Antibody recognition of ribosomal protein uS8 from Neurospora crassa

A surface that mixes hydrophobic side chains, charged groups and exposed loop backbone poses a chemical problem: a binder must cover the greasy parts while making up for the water it strips from the polar ones. The small ribosomal subunit protein uS8 of Neurospora crassa presents such a site to an antibody Fv. Every structure and every change in binding described here is a computed prediction, unconfirmed by measurement.

Target: MVRTSVLHDALNSINNAEKAGKRQVLIRPSSKVIIKFLQVMQKHGYIGEFEEVDDHRSGKIVVQLNGRMNKCGVISPRYNVRLAELEKWVVKLLPARQFGYVILTTSAGIMDHEEARRKHVSGKIIGFFY

Starting design: VH: QVQLQESGPGLVKPSETLSLTCTVSGFMDPLVLWHWVRQAPGKGLEWLGVIERSGRTEYNTPFTSRLTISVDTSKNQFSLKLSSVTAADTAVYYCARSYKNAIDHWGQGTLVTVSS VL: EIVLTQSPDFQSVTPKEKVTITCRASQSIYSYLHWYQQKPDQSPKLLIKHASTLQSGIPSRFSGSGSGTDFTLTINSLEAEDAATYYCQQTYGRVSTFGQGTKLEIK

Modelled complex:
């Protein structure tokens, strides 16, 4: 078993907390990638509010859960994806085009697949949620 | 093998609410979506809406004010309520299951007649 | 709303012949198009998913092609049991739609 990243551990913590029916989860450490990922989840109503707590180290994040996350995950390695190929990844990772989001890191930032298409940018797949 | 069975009244009076339940055999997987589709006598298929396991829905535009789809995972059921019905709502109603967008399982269908 | 227009509405076909049914979308739907067969008094049955992928258990005489706006269902050697109505469905939009149907009859 290969331990991959702090993002993987963060998303796994969310999955486990949602399965257990918990109303919140603590994520440590904090990172800019994790915060951006959480912002996309919150924007689409898959989690509630979250707050970064300065612990004078790498930081912690308290995330409020609303029971609406079925699964979130990391894609490793972070494959390069051209816009022409993006819909194949949506079909592969999500239950349907109507529900869930694929998350990309692009030159214009971390965003979901719908925003990437609107902005005509592509990049690397880092994860998904639904 | 997944099986779906529609149940509910076959006759509904105009202006009342049409209510149907679909009972699903087996586990309601988060990767699977649950649809209602109808077919008026002699007509084509009309997609009504879809629900996913956590309760998120999408409805066909003409029905957004009248249609409610709900799910009860503890009973392996999802349901349809269509309010203020008219004769135009007379149809065979199908519940259905999709995986990766494609509807791979259909119920037998139940005829609902809207008549005085 | 994404409109799907099938052609023809009706076709009478000789057994063993090749049949082609088309479905045209009002905007690009990539490959989010599926084909269904419905025999009289029966529920629809999935034939082809994502434009060209044959569903398990469907005879290989059925095939699908196309992407974007123009899609084709082909039956290479028509059998008597293929007499049915065929529907395309798009699932690209948040609201899914079906084509109006194509009825096939056997001469």

Antibody residues carry H: or L: for the heavy or light chain and are numbered sequentially along each; target residues have no prefix. Initially, the heavy chain surrounds the loop from Pro95 to Phe99, and H:Lys100 hydrogen-bonds to the backbone of Val91, Lys92 and Leu94. Light-chain aromatics meet Glu87, Val91, Arg97 and Arg117. Each candidate is made from, and compared with, the working design, the best so far.

The first candidate changes H:Leu31 to Ala and H:Glu52 to Asn. The leucine rests on Pro95 and Tyr130; the glutamate touches Phe99 and hydrogen-bonds to Asn70. The pair is predicted to be tolerated, without gain, and is not kept. Alanine still reaches Tyr130, and H:Ser54 takes over the bond to Asn70, perhaps compensating.

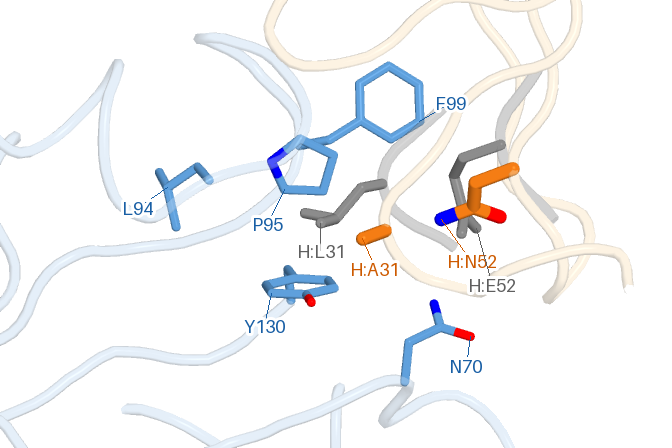
H:Leu31 to Ala and H:Glu52 to Asn near Asn70, Phe99 and Tyr130, with old side chains gray, new ones orange and target residues blue. These views use one predicted model apiece and draw its polar contacts as dashes; the discussion ignores those that don't recur across predictions.

H:Glu52 to Asn next accompanies H:Glu58 to Tyr, where glutamate lies against Gln98 and Phe99. Predicted affinity is about level, so the working design stands. Tyrosine keeps both contacts and bonds to the Gln98 backbone, with no evident net benefit.

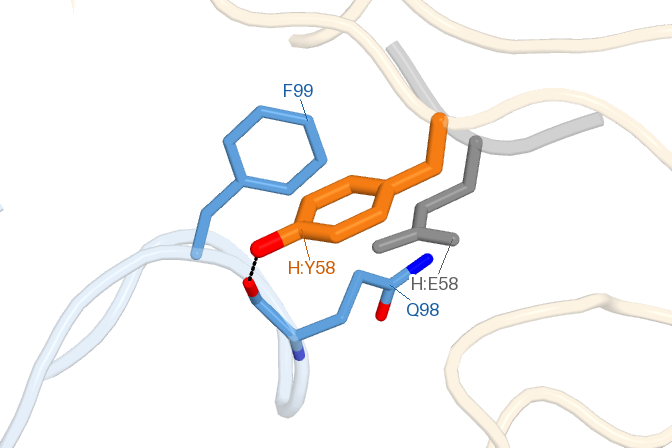
H:Glu58 to Tyr beside Gln98 and Phe99.

Another candidate changes H:Leu33 to Ile and H:Arg56 to Tyr. The leucine covers Ala96 and Phe99; the arginine lies along Tyr46, Arg68 and Phe99 and bonds to the Gly45 backbone. It is predicted to bind far worse. No reliable binding arrangement emerges, so the cause is uncertain, though a rigid ring may be unable to follow arginine's path.

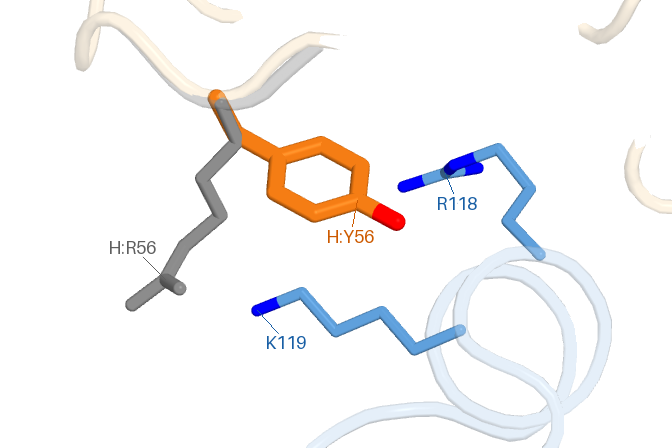
H:Arg56 to Tyr with Arg118 and Lys119, the old binder superimposed on the new placement.

H:Pro30 to Leu, at a contact with Asn70, is paired with H:Arg56 to Glu. Predicted affinity decreases sharply. Again the antibody cannot be placed with confidence. Glutamate cannot donate arginine's hydrogen bond, but either mutation could be responsible.

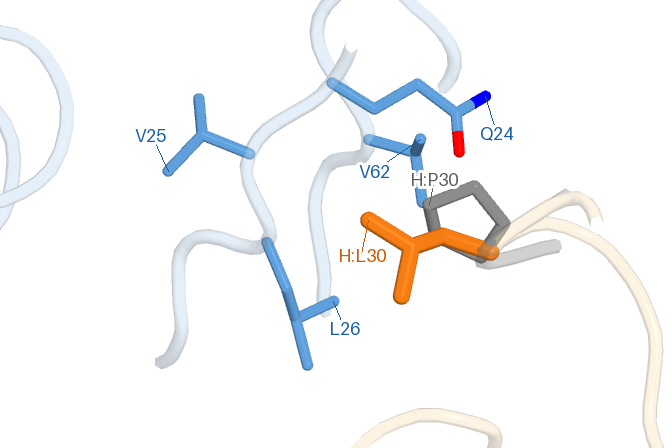
H:Pro30 to Leu with Gln24, Val25, Leu26 and Val62, the old binder superimposed on the new placement.

H:Arg56 to Leu and H:Glu52 to Asn alter two neighbors of Phe99. The candidate comes out slightly behind in the prediction. Leucine preserves the packing against Tyr46, Arg68 and Phe99 but loses the Gly45 bond, suggesting that arginine's hydrocarbon stem does much of its work.

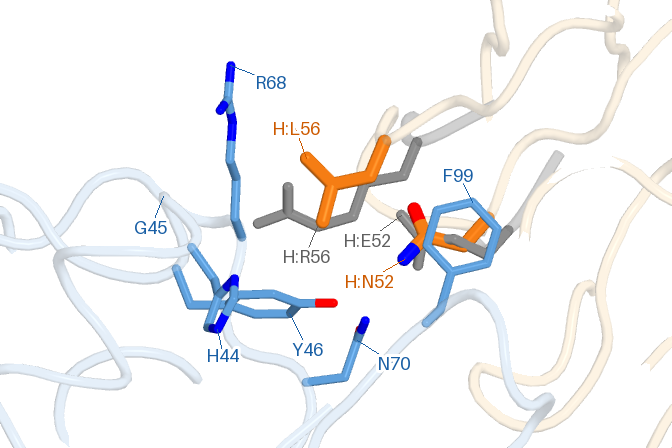
H:Arg56 to Leu and H:Glu52 to Asn among Gly45, Tyr46, Arg68, Asn70 and Phe99.

H:Pro30 to Phe comes with L:Thr91 to Tyr. The proline meets Asn70, while the threonine grazes Arg97 and Gln98. The modelled interface deteriorates. Yet phenylalanine adds Lys71 and Tyr130 to its contacts, and tyrosine engages Gln98. H:Arg56 loses Arg68 and H:Glu58 loses Phe99, so the added bulk may disturb existing packing.

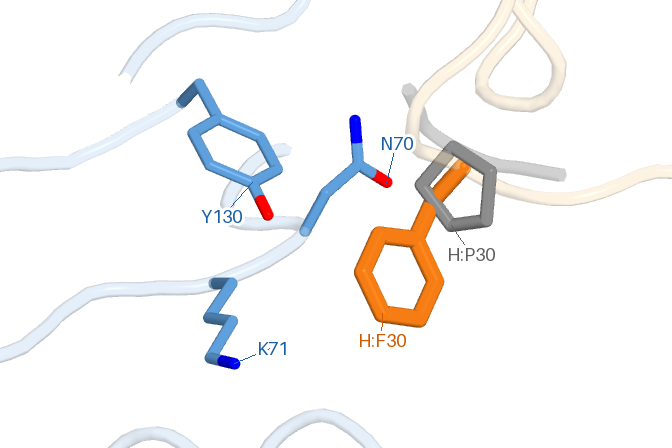
H:Pro30 to Phe near Asn70, Lys71 and Tyr130.

H:Glu52 to Asn is then joined by H:Asn101 to Asp. The original H:Asn101 touches Ala96 and hydrogen-bonds to Gln98. This candidate is predicted to bind better and becomes the working design. Aspartate keeps Ala96 and bonds to the Arg97 backbone. A carboxylate suits backbone amides and a basic neighborhood, making it the likelier contributor, although it is not tested alone.

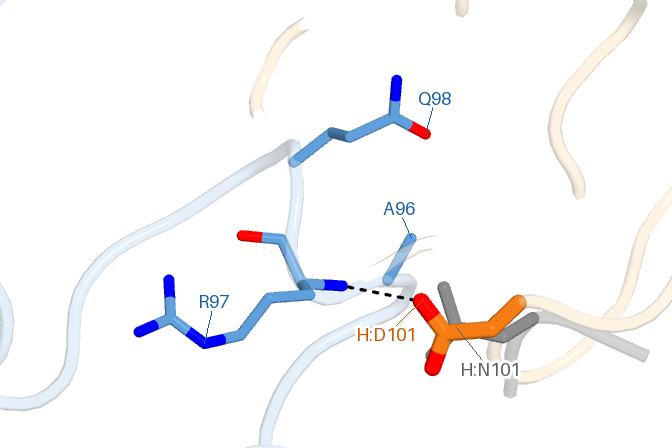
H:Asn101 to Asp beside Ala96, Arg97 and Gln98.

The next mutations are H:Ser54 to Asn, at a contact with Arg68, and L:Thr91 to Ser, at the fringe of Arg97 and Gln98. Predicted binding hardly changes, and neither is kept. Asparagine adds bonds to Asn70 and the Gly67 backbone, which may merely replace bonds to water.

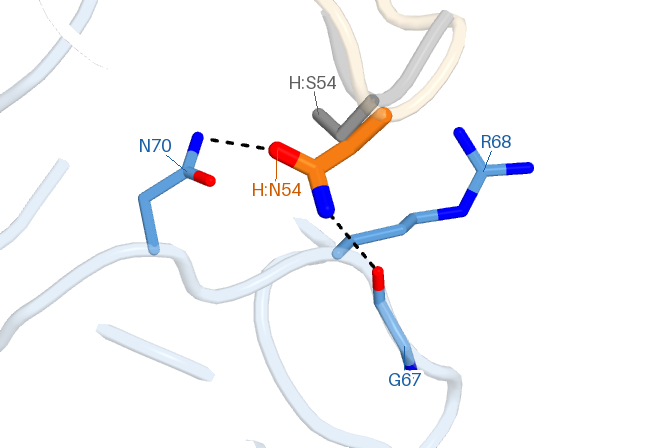
H:Ser54 to Asn near Gly67, Arg68 and Asn70.

H:Glu58 to Arg alters a contact with Phe99, while H:Asp101 to Asn removes the charge beside Ala96 and Arg97. The combination is predicted to be damaging. Both positions keep their contacts, and arginine adds a bond to the Gln98 backbone. Electrostatics may explain the loss, since two acids disappear near a basic patch.

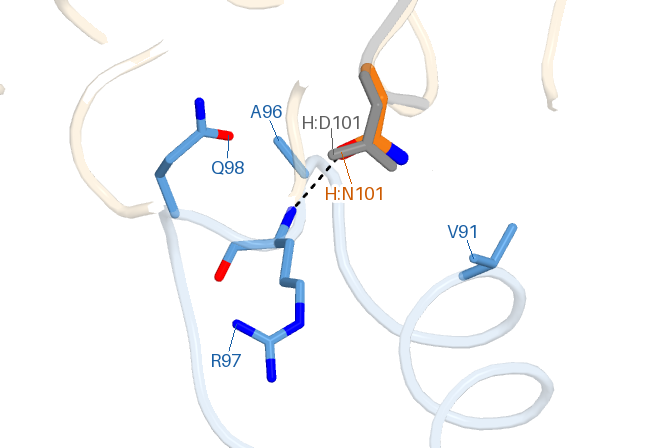
H:Asp101 to Asn with Val91, Ala96, Arg97 and Gln98.

H:Val50 to Tyr is combined with L:Ser96 to Asp. The valine sits against Phe99, and the serine just reaches Gln98. The candidate comes out far behind in the prediction, with no dependable model of the complex. Crowding of Phe99 and burial of a new charge are both possible causes.

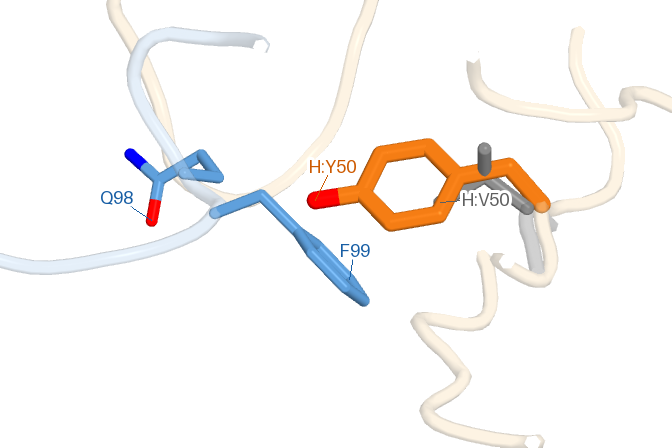
H:Val50 to Tyr beside Gln98 and Phe99.

H:Ser54 to Asp and H:Asp101 to Gln replace residues touching Arg68 and the Ala96–Arg97 segment, respectively. Predicted affinity decreases greatly. H:Asp54 trades Arg68 for a bond to Asn70, glutamine loses the Arg97 backbone bond, and H:Lys100 loses its bonds to Val91 and Leu94. The longer, neutral glutamine may unsettle the adjacent lysine.

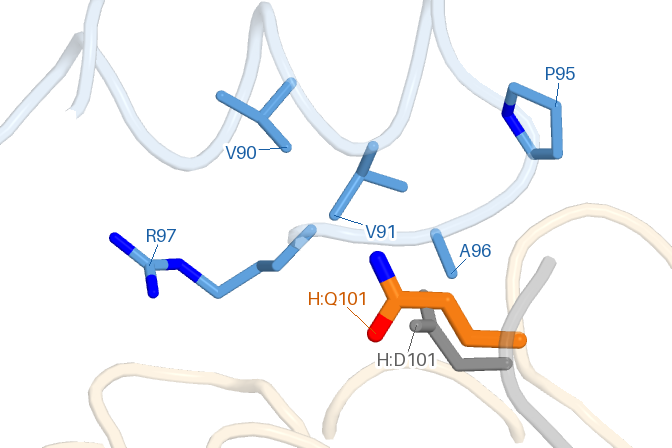
H:Asp101 to Gln near Val91, Pro95, Ala96 and Arg97.

H:Val50 to Pro, against Phe99, is tried with L:Gly93 to Phe, at the edge of Gln98. The pair is predicted to be tolerated, but the working design stands. Proline maintains the Phe99 contact, plausibly because it is compact like valine, while the new ring scarcely meets the target.

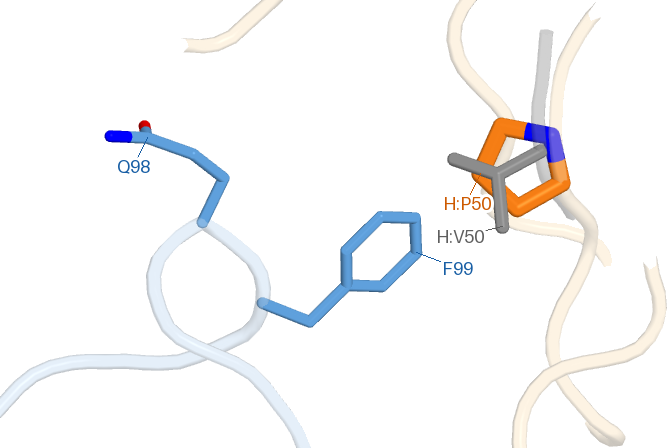
H:Val50 to Pro beside Gln98 and Phe99.

H:Leu31 to Asn, facing Pro95 and Tyr130, accompanies H:Asp101 to Asn, facing Ala96 and Arg97. The candidate is predicted to bind worse. H:Asn31 exchanges hydrophobic packing for a hydrogen bond to Tyr130. H:Asn101 retains the Arg97 backbone bond, again suggesting that any advantage of aspartate involves its charge.

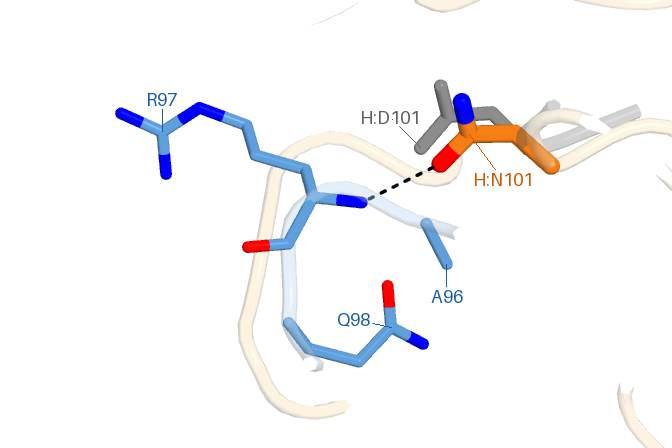
H:Asp101 to Asn beside Ala96, Arg97 and Gln98.

In the light chain, L:His50 to Val is paired with L:Val95 to Ser. The histidine leans on the target's Val91, while L:Val95 only brushes Gln98. The modelled interface deteriorates severely. L:Val50 finds no stable contact, and the contacts of H:Lys100 with Lys92 and H:Pro30 with Asn70 lapse. Valine is probably too short to replace the ring.

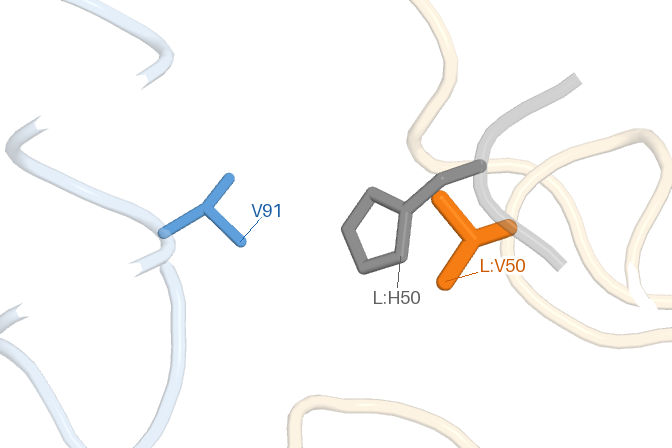
L:His50 to Val opposite the target's Val91.

H:Leu31 to Ala, at Pro95 and Tyr130, now comes with H:Asn52 to Glu, at Phe99. Predicted affinity increases, and both enter the working design. Glutamate regains the Asn70 bond, alanine only skims the target, and H:Arg56 settles against Arg68 and bonds to its backbone. These polar contacts may explain the gain, but the two mutations' shares are unresolved.

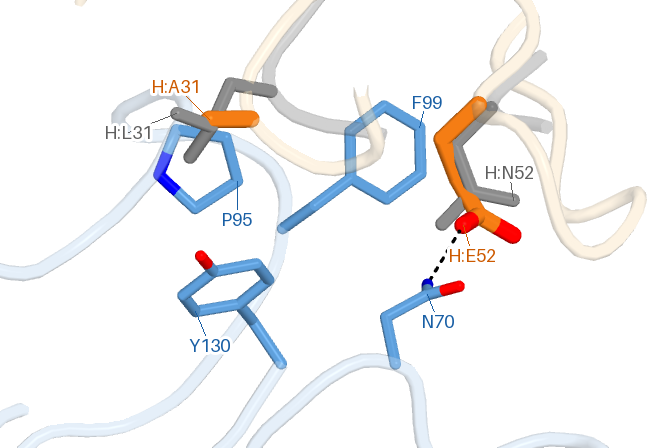
H:Asn52 to Glu and H:Leu31 to Ala among Asn70, Pro95, Phe99 and Tyr130.

H:Ala31 to Val and H:Glu52 to Asn revisit that marginal alanine and the partner of Asn70. The prediction is about even, and neither is adopted. Valine reaches Tyr130 and H:Ser54 picks up Asn70, perhaps offsetting the backbone bonds that H:Arg56 loses.

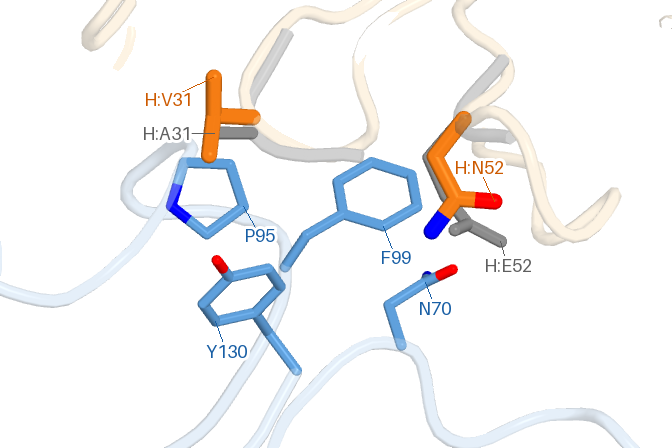
H:Glu52 to Asn and H:Ala31 to Val among Asn70, Pro95, Phe99 and Tyr130.

H:Leu33 to Val shortens the side chain over Ala96 and Phe99, while H:Arg53 to Tyr replaces one that hardly reaches Asn70. The pair is predicted to be advantageous and is kept. Valine holds both contacts, tyrosine lies against Asn70, H:Ser54 bonds to Asn70, and H:Glu58 meets Gln98. Closer fit and reduced positive charge may both help.

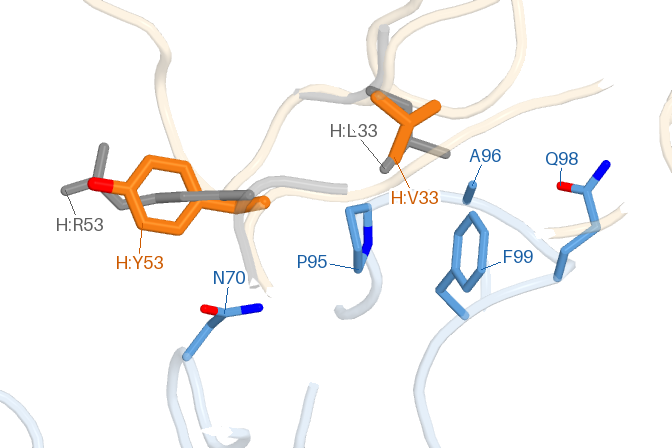
H:Leu33 to Val and H:Arg53 to Tyr near Asn70, Ala96, Gln98 and Phe99.

This candidate is the best overall, with a confidently modelled interface, and is predicted to bind far better than the start. It differs from the start by H:Ala31, H:Val33, H:Tyr53 and H:Asp101.

Final design: VH: QVQLQESGPGLVKPSETLSLTCTVSGFMDPAVVWHWVRQAPGKGLEWLGVIEYSGRTEYNTPFTSRLTISVDTSKNQFSLKLSSVTAADTAVYYCARSYKDAIDHWGQGTLVTVSS VL: EIVLTQSPDFQSVTPKEKVTITCRASQSIYSYLHWYQQKPDQSPKLLIKHASTLQSGIPSRFSGSGSGTDFTLTINSLEAEDAATYYCQQTYGRVSTFGQGTKLEIK

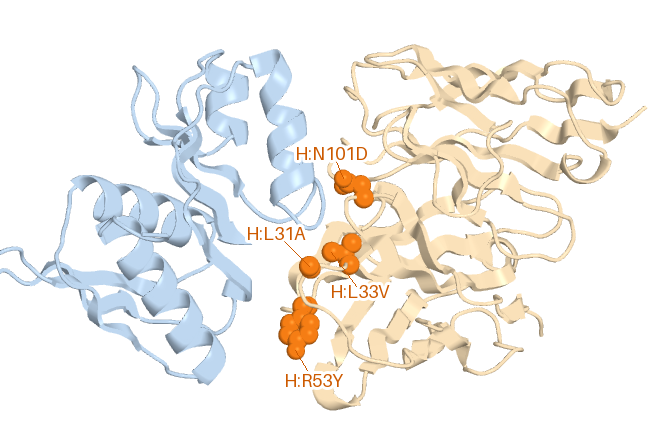
The whole final complex, with the target pale blue, the binder pale orange and side chains that differ from the start as orange spheres.

The predictions favor a binder that surrounds Phe99 with compact hydrophobic residues at H:33 and H:50 and a long, flexible arginine at H:56. They favor aspartate at H:101 against the Arg97 backbone, beside H:Lys100, which is never varied but bonds extensively to target backbone. Around Asn70, the preferred combination is glutamate at H:52, tyrosine at H:53 and serine at H:54, although asparagine is often tolerated at H:52. A small nonpolar residue suffices at H:31. The light chain supplies rings, with L:His50 on Val91 and tyrosines at Glu87, Arg97 and Arg117.

Because the mutations come in pairs, the cautions are inferences. The predictions disfavor bulk at H:30 and H:50, tyrosine or glutamate at H:56, neutral amides at H:101 and a short side chain at L:50. Extra hydrogen bonds do not reliably raise predicted affinity, and appear to matter less here than fit and suitable charge.